The target is the transcriptional activator HlyU from a Phyllobacteriaceae bacterium.

Target sequence (its residues carry no prefix): MSFLKKLFGLGGAAAPADEPAAETRDYKGYVIAAAPLREGAQWRLAGSVSRETDKGRQEHRFIRADVFADRADAIRFAFMKGERLVDELGENVFL

Starting antibody Fv (heavy chain H:, light chain L:, each numbered sequentially): VH: EVQLVESGGGLVQPGGSLRLSCAASGYSLGVYEFNWVRQAPGKGLEWVGMIDIDLGMIRYNQKFKDRFTISVDKSKNTLYLQMNSLRAEDTAVYYCARDSFAVFTNALAYWGQGTLVTVSS VL: DIQMTQSPSSLSASVGDRVTITCRASKTIYSMLAWYQQKPGKAPKLLIYSASSLQSGVPSRFSGSGSGTDFTLTISSLQPEDFATYYCQQYYSYPLTFGQGTKVEIK

Here is the predicted structure of the unmutated complex.
């Protein structure tokens, strides 16, 4: 199930079970998820930055206008954007 | 702190050229997406194009692609809009605008003051 | 290109009124919509992003709702500083496109 479809209120109770799982990377104490959204033959740049704390999970989600024909490119750019977000904002990414 | 200052506007004849600048301060250009947006007198907003330096992506409204070029000079922390073959309908205030990094969407959170381009004989 | 159509083109209202402005996209943009306020001679100011999220520093009397193709900006109790032109903008696909604007004037 695509968490971005739930995040943006896209119809239906559940996303199709056959969507590819998000790819994740640990980066400087944060988890970056690359979760491109399939749109026909293209993939939309989307993902999240998160971390677990003793008060629960904090998360910053992003979805952009950028689409790519190759899912690998969408994954690569999602990690680049997520890592940049961490580098520039640190804890402020969750504000 | 984010500041965007456009310059280079002025009066130009039809068929002429003009280069607008958008000087960014308080941060490095490479992290953010920058947009050019214009507004003809008394009219609405029109997106011209954008550049994302880190991703190596430039996108144009196809209406302008053949006449307008977006570029960057990283050493001056400055973005440019080169406008060629100008027409009367290009008369507008041109804004430089940036997304909100904290929300990381294409919504335009920061805008310069704008620079006026008048294309007239 | 995705066309954004605002309604009404203009309206007159008094301080304290509830104001509602609508925006329709020519195809689904999900929730990838922003609202801007613009006063004469000034650059636009971002009010709402992601259809309903309030930009930092924007008064809570502003709210946004909707998804898909139909969106609404609401000002719950109009203040003197709210007389301005309001624009919606989609960022689902390039080119990014704006509605034609809604001018809110003093009655």
């Amino acid at each position: 199930m695509s968490f971005l479809k739930k995040l943006f209120g896209l119809g239906g109770a559940a996303a199709p079970a056959d969507e590819p799982a998000a790819e994740t990377r640990d980066y400087k104490g944060y988890v970056i998820a690359a979760a491109p959204l399939r749109e026909g033959a293209q993939w939309r740049l989307a993902g999240s930055v998160s971390r677990e704390t003793d008060k629960g999970r904090q998360e910053h989600r992003f979805i952009r206008a950028d689409v790519f024909a190759d899912r690998a490119d969408a994954i690569r750019f999602a990690f680049m954007k997520g890592e940049r977000l961490v580098d520039e904002l640190g804890e402020n990414v969750f504000l | 702190e984010v500041q965007l200052v456009e310059s280079g506007g002025g009066l130009v004849q039809p068929g002429g050229s003009l280069r607008l600048s958008c000087a960014a301060s308080g941060y490095s250009l490479g992290v953010y997406e920058f947009n050019w947006v214009r507004q003809a007198p008394g009219k609405g907003l029109e997106w011209v194009g954008m550049i994302d330096i880190d991703l190596g992506m430039i996108r144009y409204n196809q209406k302008f692609k053949d006449r307008f070029t977006i570029s960057v000079d990283k050493s001056k922390n400055t973005l440019y809009l080169q406008m060629n073959s100008l027409r009367a309908e290009d008369t507008a205030v041109y804004y430089c605008a940036r997304d909100s990094f904290a929300v990381f969407t294409n919504a335009l959170a920061y805008w310069g003051q704008g620079t006026l381009v008048t294309v007239s004989s | 290109d995705i066309q954004m159509t605002q309604s009404p083109s203009s309206l007159s209202a008094s301080v304290g009124d509830r104001v509602t402005i609508t925006c329709r996209a020519s195809k689904t943009i999900y929730s990838m919509l922003a609202w801007y306020q613009q006063k004469p001679g000034k650059a636009p100011k971002l009010l709402i992003y992601s259809a309903s999220s309030l930009q930092s520093g924007v008064p809570s009397r502003f709210s946004g709702s909707g998804s898909g193709t139909d969106f609404t900006l609401t000002i719950s109790s109009l203040q003197p500083e709210d007389f301005a032109t309001y624009y919606c903008q989609q960022y689902y696909s390039y080119p990014l496109t704006f509605g034609q604007g809604t001018k809110v004037e003093i009655k």

Every structure and outcome here comes from computation rather than experiment, so all statements about binding are predictions.

What do L:Ser31Tyr and L:Ser93Met do to the starting design, our first baseline? The ranking holds level, and neither substitution is kept. In CDR-L1, tyrosine retains serine's contact with Phe8 and also reaches Leu10. In CDR-L3, methionine only grazes Ala65, as serine did.

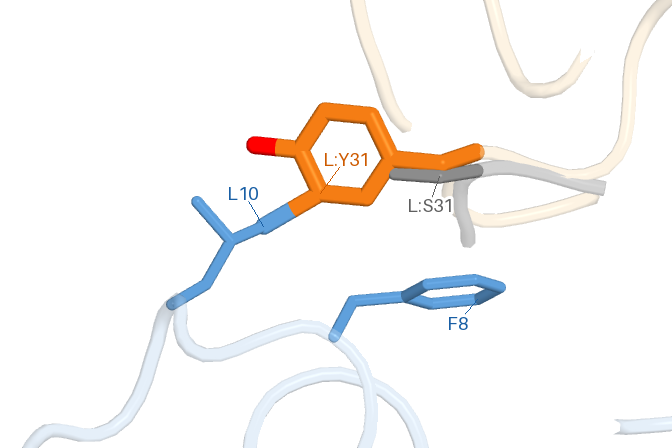
L:Ser31Tyr beside Phe8 and Leu10, with the old side chain gray, the new one orange and target residues blue. These views use one predicted model apiece and draw its polar contacts as dashes; some don't hold up in repeat predictions, and the text doesn't count them.

How does H:Tyr32Arg fare with L:Tyr94Thr? This pair ranks lower and is dropped. In CDR-H1, either side chain just brushes Glu88. In CDR-L3, L:Tyr94 rested against Ala65 and Asp66 and hydrogen-bonded to Asp66, whereas the shorter threonine merely skims Ala65. That lost reach is the likelier cause.

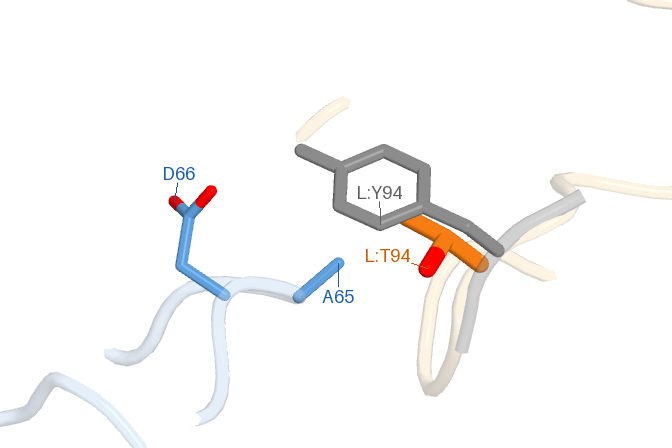
L:Tyr94Thr with Ala65 and Asp66.

What comes of H:Met57Arg, H:Phe101Glu and L:Tyr92Asp? The design ranks below the baseline, which stands. In CDR-H2, arginine turns a contact with Asp66 into a salt bridge. L:Asp92 pairs with Lys5 and Arg44 but loses tyrosine's hydrogen bond to Glu39. In CDR-H3, H:Phe101 covered Arg84, Leu85, Glu88 and Leu89, while glutamate keeps only Leu89. Charge probably suits this partly greasy helical patch poorly.

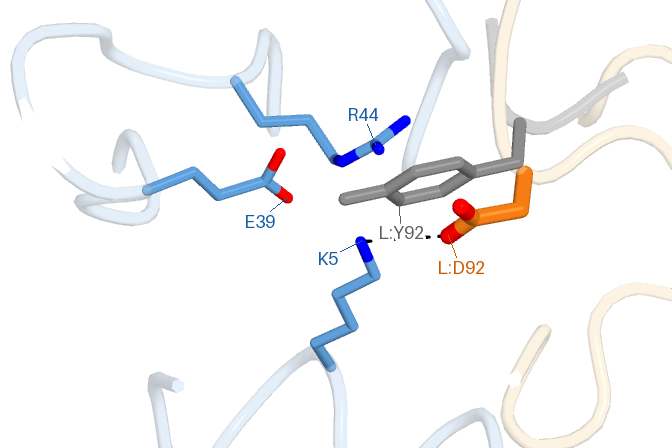
L:Tyr92Asp with Lys5, Glu39 and Arg44.

And if L:Tyr92Asp accompanies H:Thr105Trp and H:Asn106Leu? The result ranks lower and is set aside. The binder shifts on the target, and L:Asp92 repeats its trade. In CDR-H3, tryptophan loses H:Thr105's backbone hydrogen bond to Arg64. Leucine lies against Arg64 and Ala65 but cannot reproduce asparagine's hydrogen bond to the Ala65 backbone. Any of these losses could contribute.

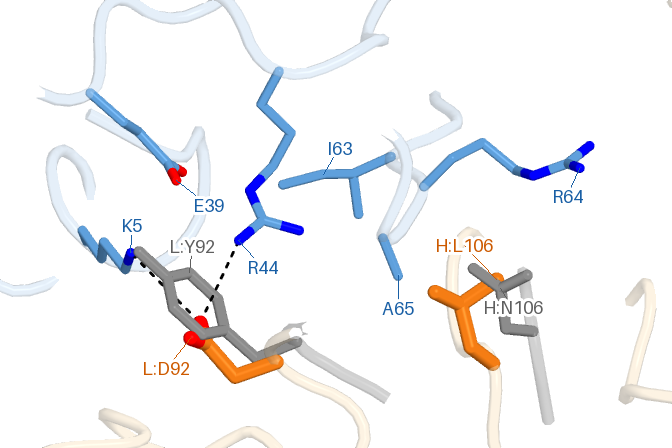
L:Tyr92Asp and H:Asn106Leu with Lys5, Glu39, Arg44, Arg64 and Ala65.

Where do H:Asp52Arg, H:Asn106Val and L:Tyr92Phe leave the design? It ranks far lower, so the baseline stays. In CDR-H2, H:Asp52 formed a salt bridge with Lys81. Arginine pairs with Asp66 instead but crowds the like-charged Arg64, a plausible penalty. Valine loses the Ala65 hydrogen bond and finds no lasting contact. Phenylalanine stays against Glu39 and Arg44 but has no hydroxyl to offer Glu39.

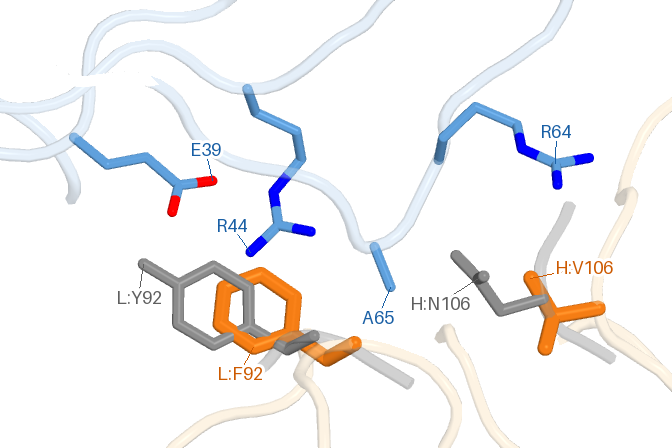
L:Tyr92Phe and H:Asn106Val with Glu39, Arg44, Arg64 and Ala65.

What is the effect of H:Gly30Asn with H:Phe101Leu? Together they rank higher and become the baseline. In CDR-H1, asparagine brushes Arg84, where glycine had no stable contact. Leucine gives up Arg84 but retains Leu85, Glu88 and Leu89, so a smaller nonpolar group seems sufficient here. The contacts do not clearly explain the gain or show which substitution supplies it.

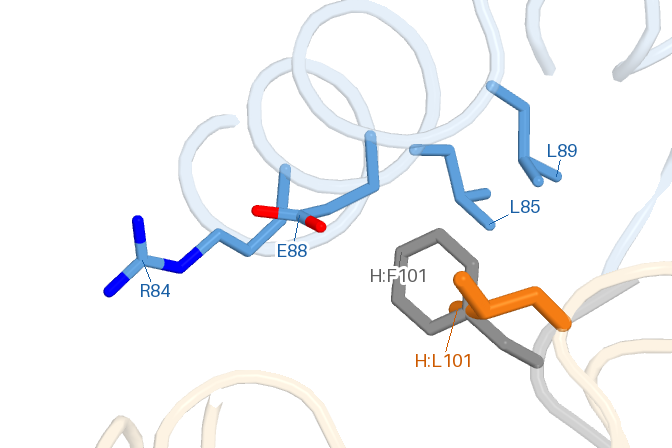
H:Phe101Leu with Arg84, Leu85, Glu88 and Leu89.

How does the baseline respond to H:Asn106Gln and L:Leu96Phe? It ranks higher with them, and both carry forward. Glutamine's longer arm keeps an amide bonded to the Ala65 backbone and still lies against Arg64. In CDR-L3, phenylalanine reaches Ala65, which leucine did not. Elsewhere, H:Glu33 gains a salt bridge to Lys81, and H:Asp52 replaces H:Asp99 as a partner of Arg64. Added packing around a preserved hydrogen bond may be what helps.

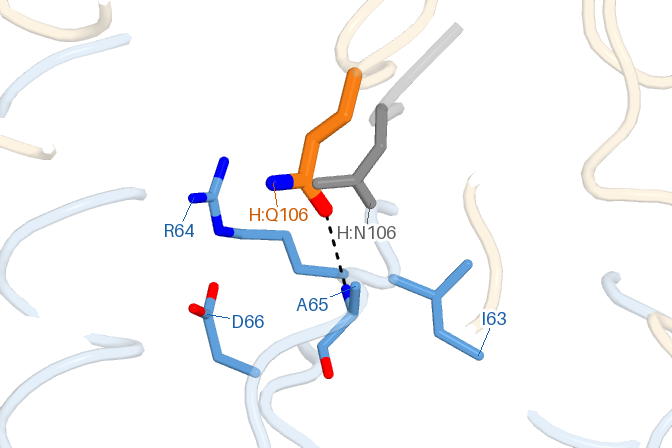
H:Asn106Gln with Ile63, Arg64, Ala65 and Asp66.

What about H:Ala102Ile and H:Val103Ile in CDR-H3? The ranking is essentially unchanged, and neither is adopted. H:Ile102 settles against Leu89, which alanine only skimmed, while H:Ile103 remains as marginal to His60 as valine was. The H:Glu33 bridge to Lys81 disappears, perhaps offsetting the extra packing.

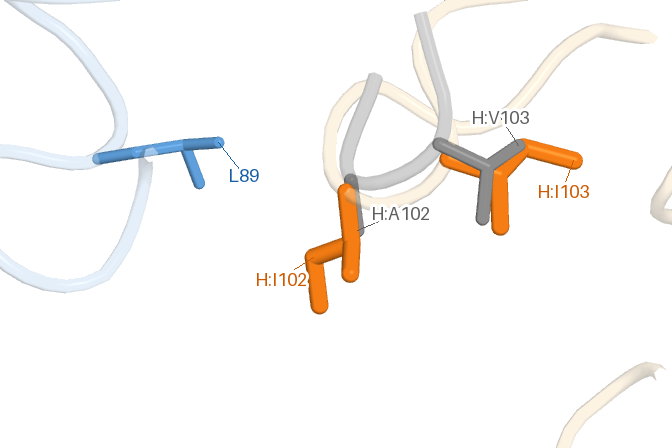
H:Ala102Ile and H:Val103Ile with Leu89.

What follows from H:Leu55Ile and L:Ser93Arg? This round ties with the baseline, which remains. In CDR-H2, isoleucine meets Phe77 and Lys81 just as leucine did. Arginine swaps a faint touch on Ala65 for a salt bridge with Glu39, but it also approaches Arg44, so attraction and repulsion may cancel.

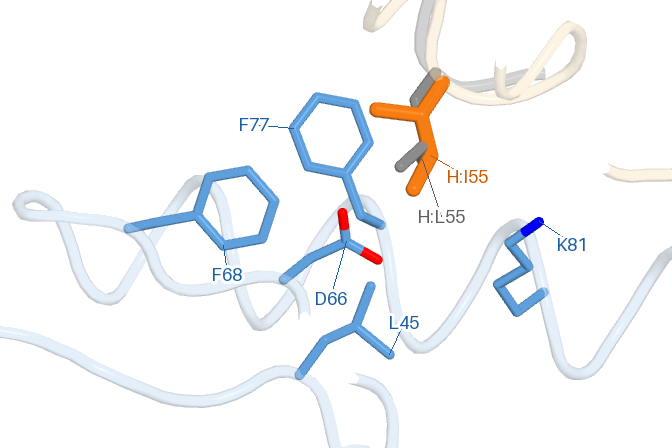
H:Leu55Ile with Asp66, Phe68, Phe77 and Lys81.

How do H:Gln106Trp, L:Tyr30Arg and L:Tyr92Asp combine? They rank much lower and are discarded. Tryptophan keeps the Arg64 contact but loses the Ala65 hydrogen bond, as leucine and valine did. In CDR-L1, arginine leaves tyrosine's partner Leu10 to pair with Glu39, close to the like-charged Arg44. L:Asp92 bridges to Arg44 but abandons Glu39. The new salt bridges apparently cannot repay the losses.

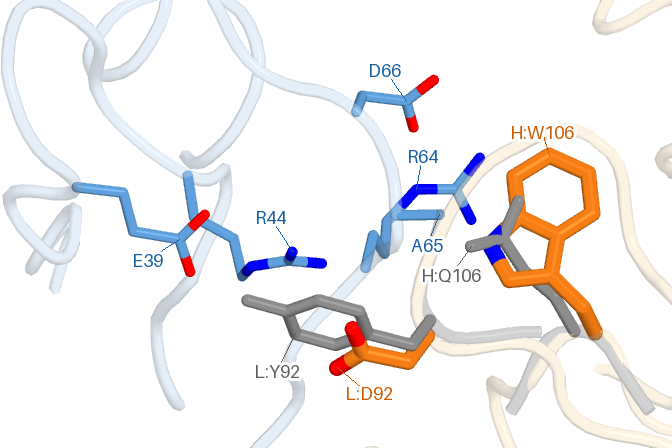
L:Tyr92Asp and H:Gln106Trp with Glu39, Arg44, Arg64 and Ala65.

What happens when L:Tyr92Phe is paired with H:Asp54Asn? The design ranks about the same, and the baseline is retained. In CDR-H2, asparagine still touches Arg84 but lacks aspartate's salt bridge. Phenylalanine loses the hydroxyl's hydrogen bonds to Glu39 and Arg44, while its ring and backbone still engage Arg44. The hydroxyl looks dispensable, which suggests that the steep fall in round five came mainly from the heavy-chain substitutions.

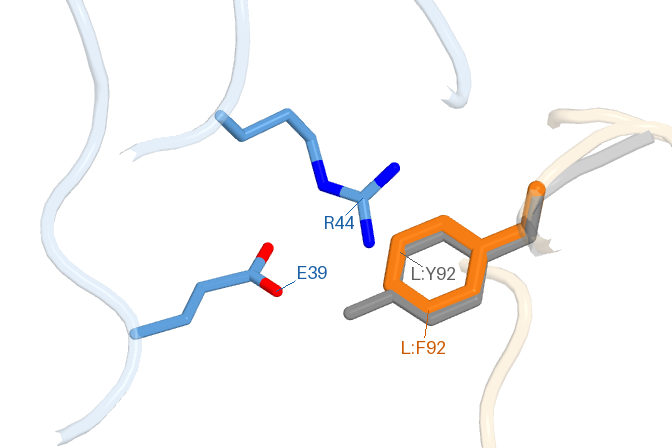
L:Tyr92Phe with Glu39 and Arg44.

Where do H:Phe104Tyr and L:Tyr91Arg land? They rank far below the baseline and go no further. In CDR-H3, H:Phe104 nestled among His60, Phe62, Leu85 and Val93. Tyrosine keeps His60 and Phe62 and adds Arg61 but loses Leu85 and Val93, suggesting that its hydroxyl fits this largely nonpolar site badly. In CDR-L3, arginine only grazes Ala65, as tyrosine did, though its charge could also contribute.

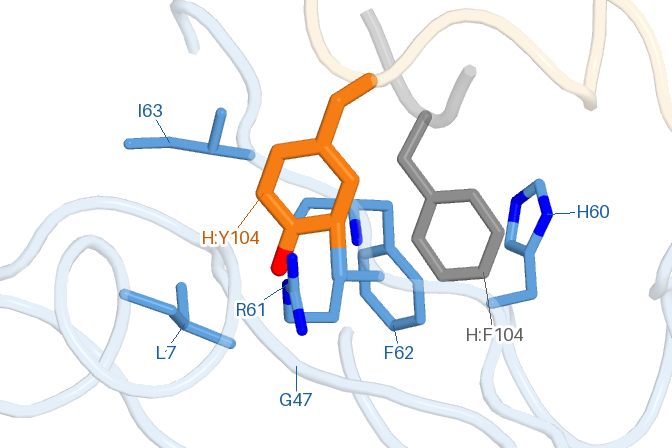
H:Phe104Tyr with His60, Arg61, Phe62 and Ile63, the old binder overlaid on the new pose.

What do H:Tyr32Lys and H:Asp54Gly bring? The ranking hardly moves, and the baseline stands. Lysine trades tyrosine's contact with Arg84 for a salt bridge to Glu88. Glycine surrenders the salt bridge to Arg84, leaving only slight contact with it and Met80. The changes may balance, although round eleven also suggests that this aspartate is expendable.

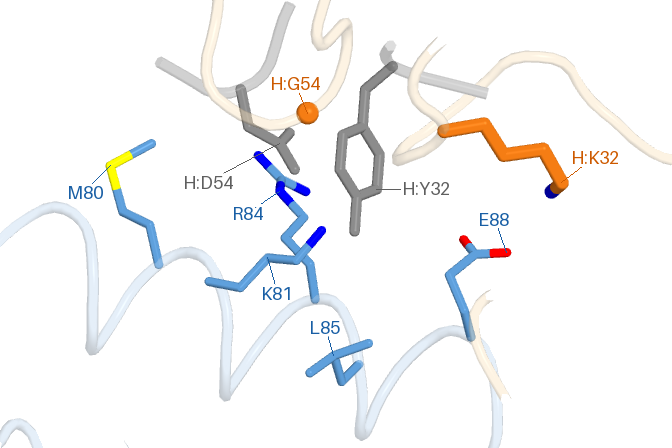
H:Asp54Gly and H:Tyr32Lys with Met80, Arg84 and Glu88.

How does H:Leu29Ser work out with H:Leu55Pro? The pair ranks level and is not kept. In CDR-H1, neither leucine nor serine holds a contact with the target. Proline stays against Phe77 and exchanges Lys81 for Met80. As with isoleucine, this site appears to accept different nonpolar shapes.

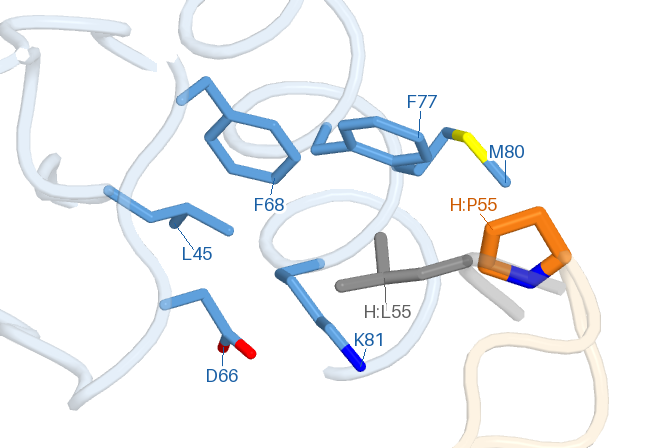
H:Leu55Pro with Phe77, Met80 and Lys81.

What results from H:Leu29Tyr, H:Tyr32Arg and L:Tyr30Met? This combination ranks higher and becomes the baseline. H:Tyr29 reaches Glu88 and Leu89 from a previously idle position, and L:Met30 moves from tyrosine's partner Leu10 to Ile63. H:Arg32 preserves contact with Arg84 despite their like charges, and H:Phe104 additionally meets Val49. The new packing plausibly helps, but no substitution can be credited alone. The return of H:Tyr32Arg strengthens the suspicion that L:Tyr94Thr caused the drop in round two.

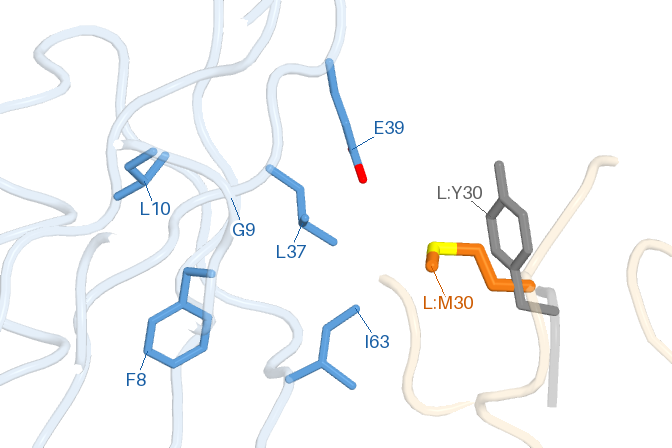
L:Tyr30Met with Phe8, Leu10, Leu37, Glu39 and Ile63.

The best design overall ranks far higher than the start and has a confidently predicted interface. It carries H:Leu29Tyr, H:Gly30Asn, H:Tyr32Arg, H:Phe101Leu, H:Asn106Gln, L:Tyr30Met and L:Leu96Phe.

Its sequence is: VH: EVQLVESGGGLVQPGGSLRLSCAASGYSYNVREFNWVRQAPGKGLEWVGMIDIDLGMIRYNQKFKDRFTISVDKSKNTLYLQMNSLRAEDTAVYYCARDSLAVFTQALAYWGQGTLVTVSS VL: DIQMTQSPSSLSASVGDRVTITCRASKTIMSMLAWYQQKPGKAPKLLIYSASSLQSGVPSRFSGSGSGTDFTLTISSLQPEDFATYYCQQYYSYPFTFGQGTKVEIK

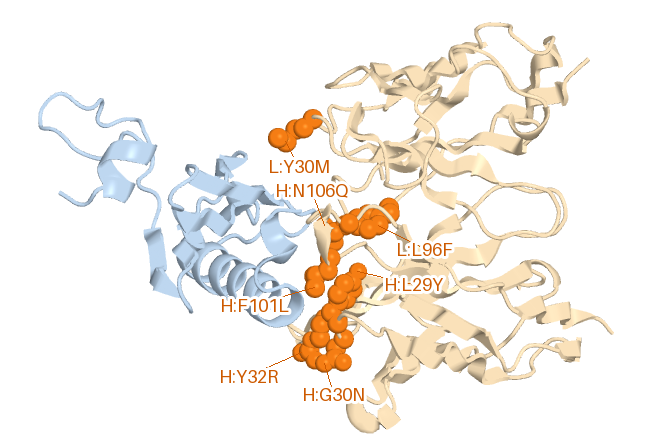
The final complex, with the target pale blue, the binder pale orange and side chains that differ from the start as orange spheres.

What does this target want from a binder? Although no substitution was tested alone, the predictions favor nonpolar packing supported by well-placed polar groups. H:Phe104 fills the site around Val49, His60, Phe62, Leu85 and Val93, while H:Leu101 and H:Tyr29 cover the helix at Glu88 and Leu89. A nonpolar residue at H:55 suits Phe77, and L:Met30 and L:Met32 lie against Ile63.

Around the target loop from Arg64 to Asp66, the predictions favor an amide at H:106 bonded to the Ala65 backbone, L:Phe96 beside it, and L:Tyr94 reaching Asp66. Acidic side chains at H:33 and H:52 complement Arg64 and Lys81, and an aromatic ring at L:92 suits Arg44.

The substitutions to avoid are those seen only in lower-ranking designs, notably tyrosine at H:104, glutamate at H:101, arginine at H:52 or L:91, aspartate at L:92, threonine at L:94 and hydrophobic replacements at H:106. A new salt bridge is no assurance of better predicted binding, especially where it costs packing or brings like charges together.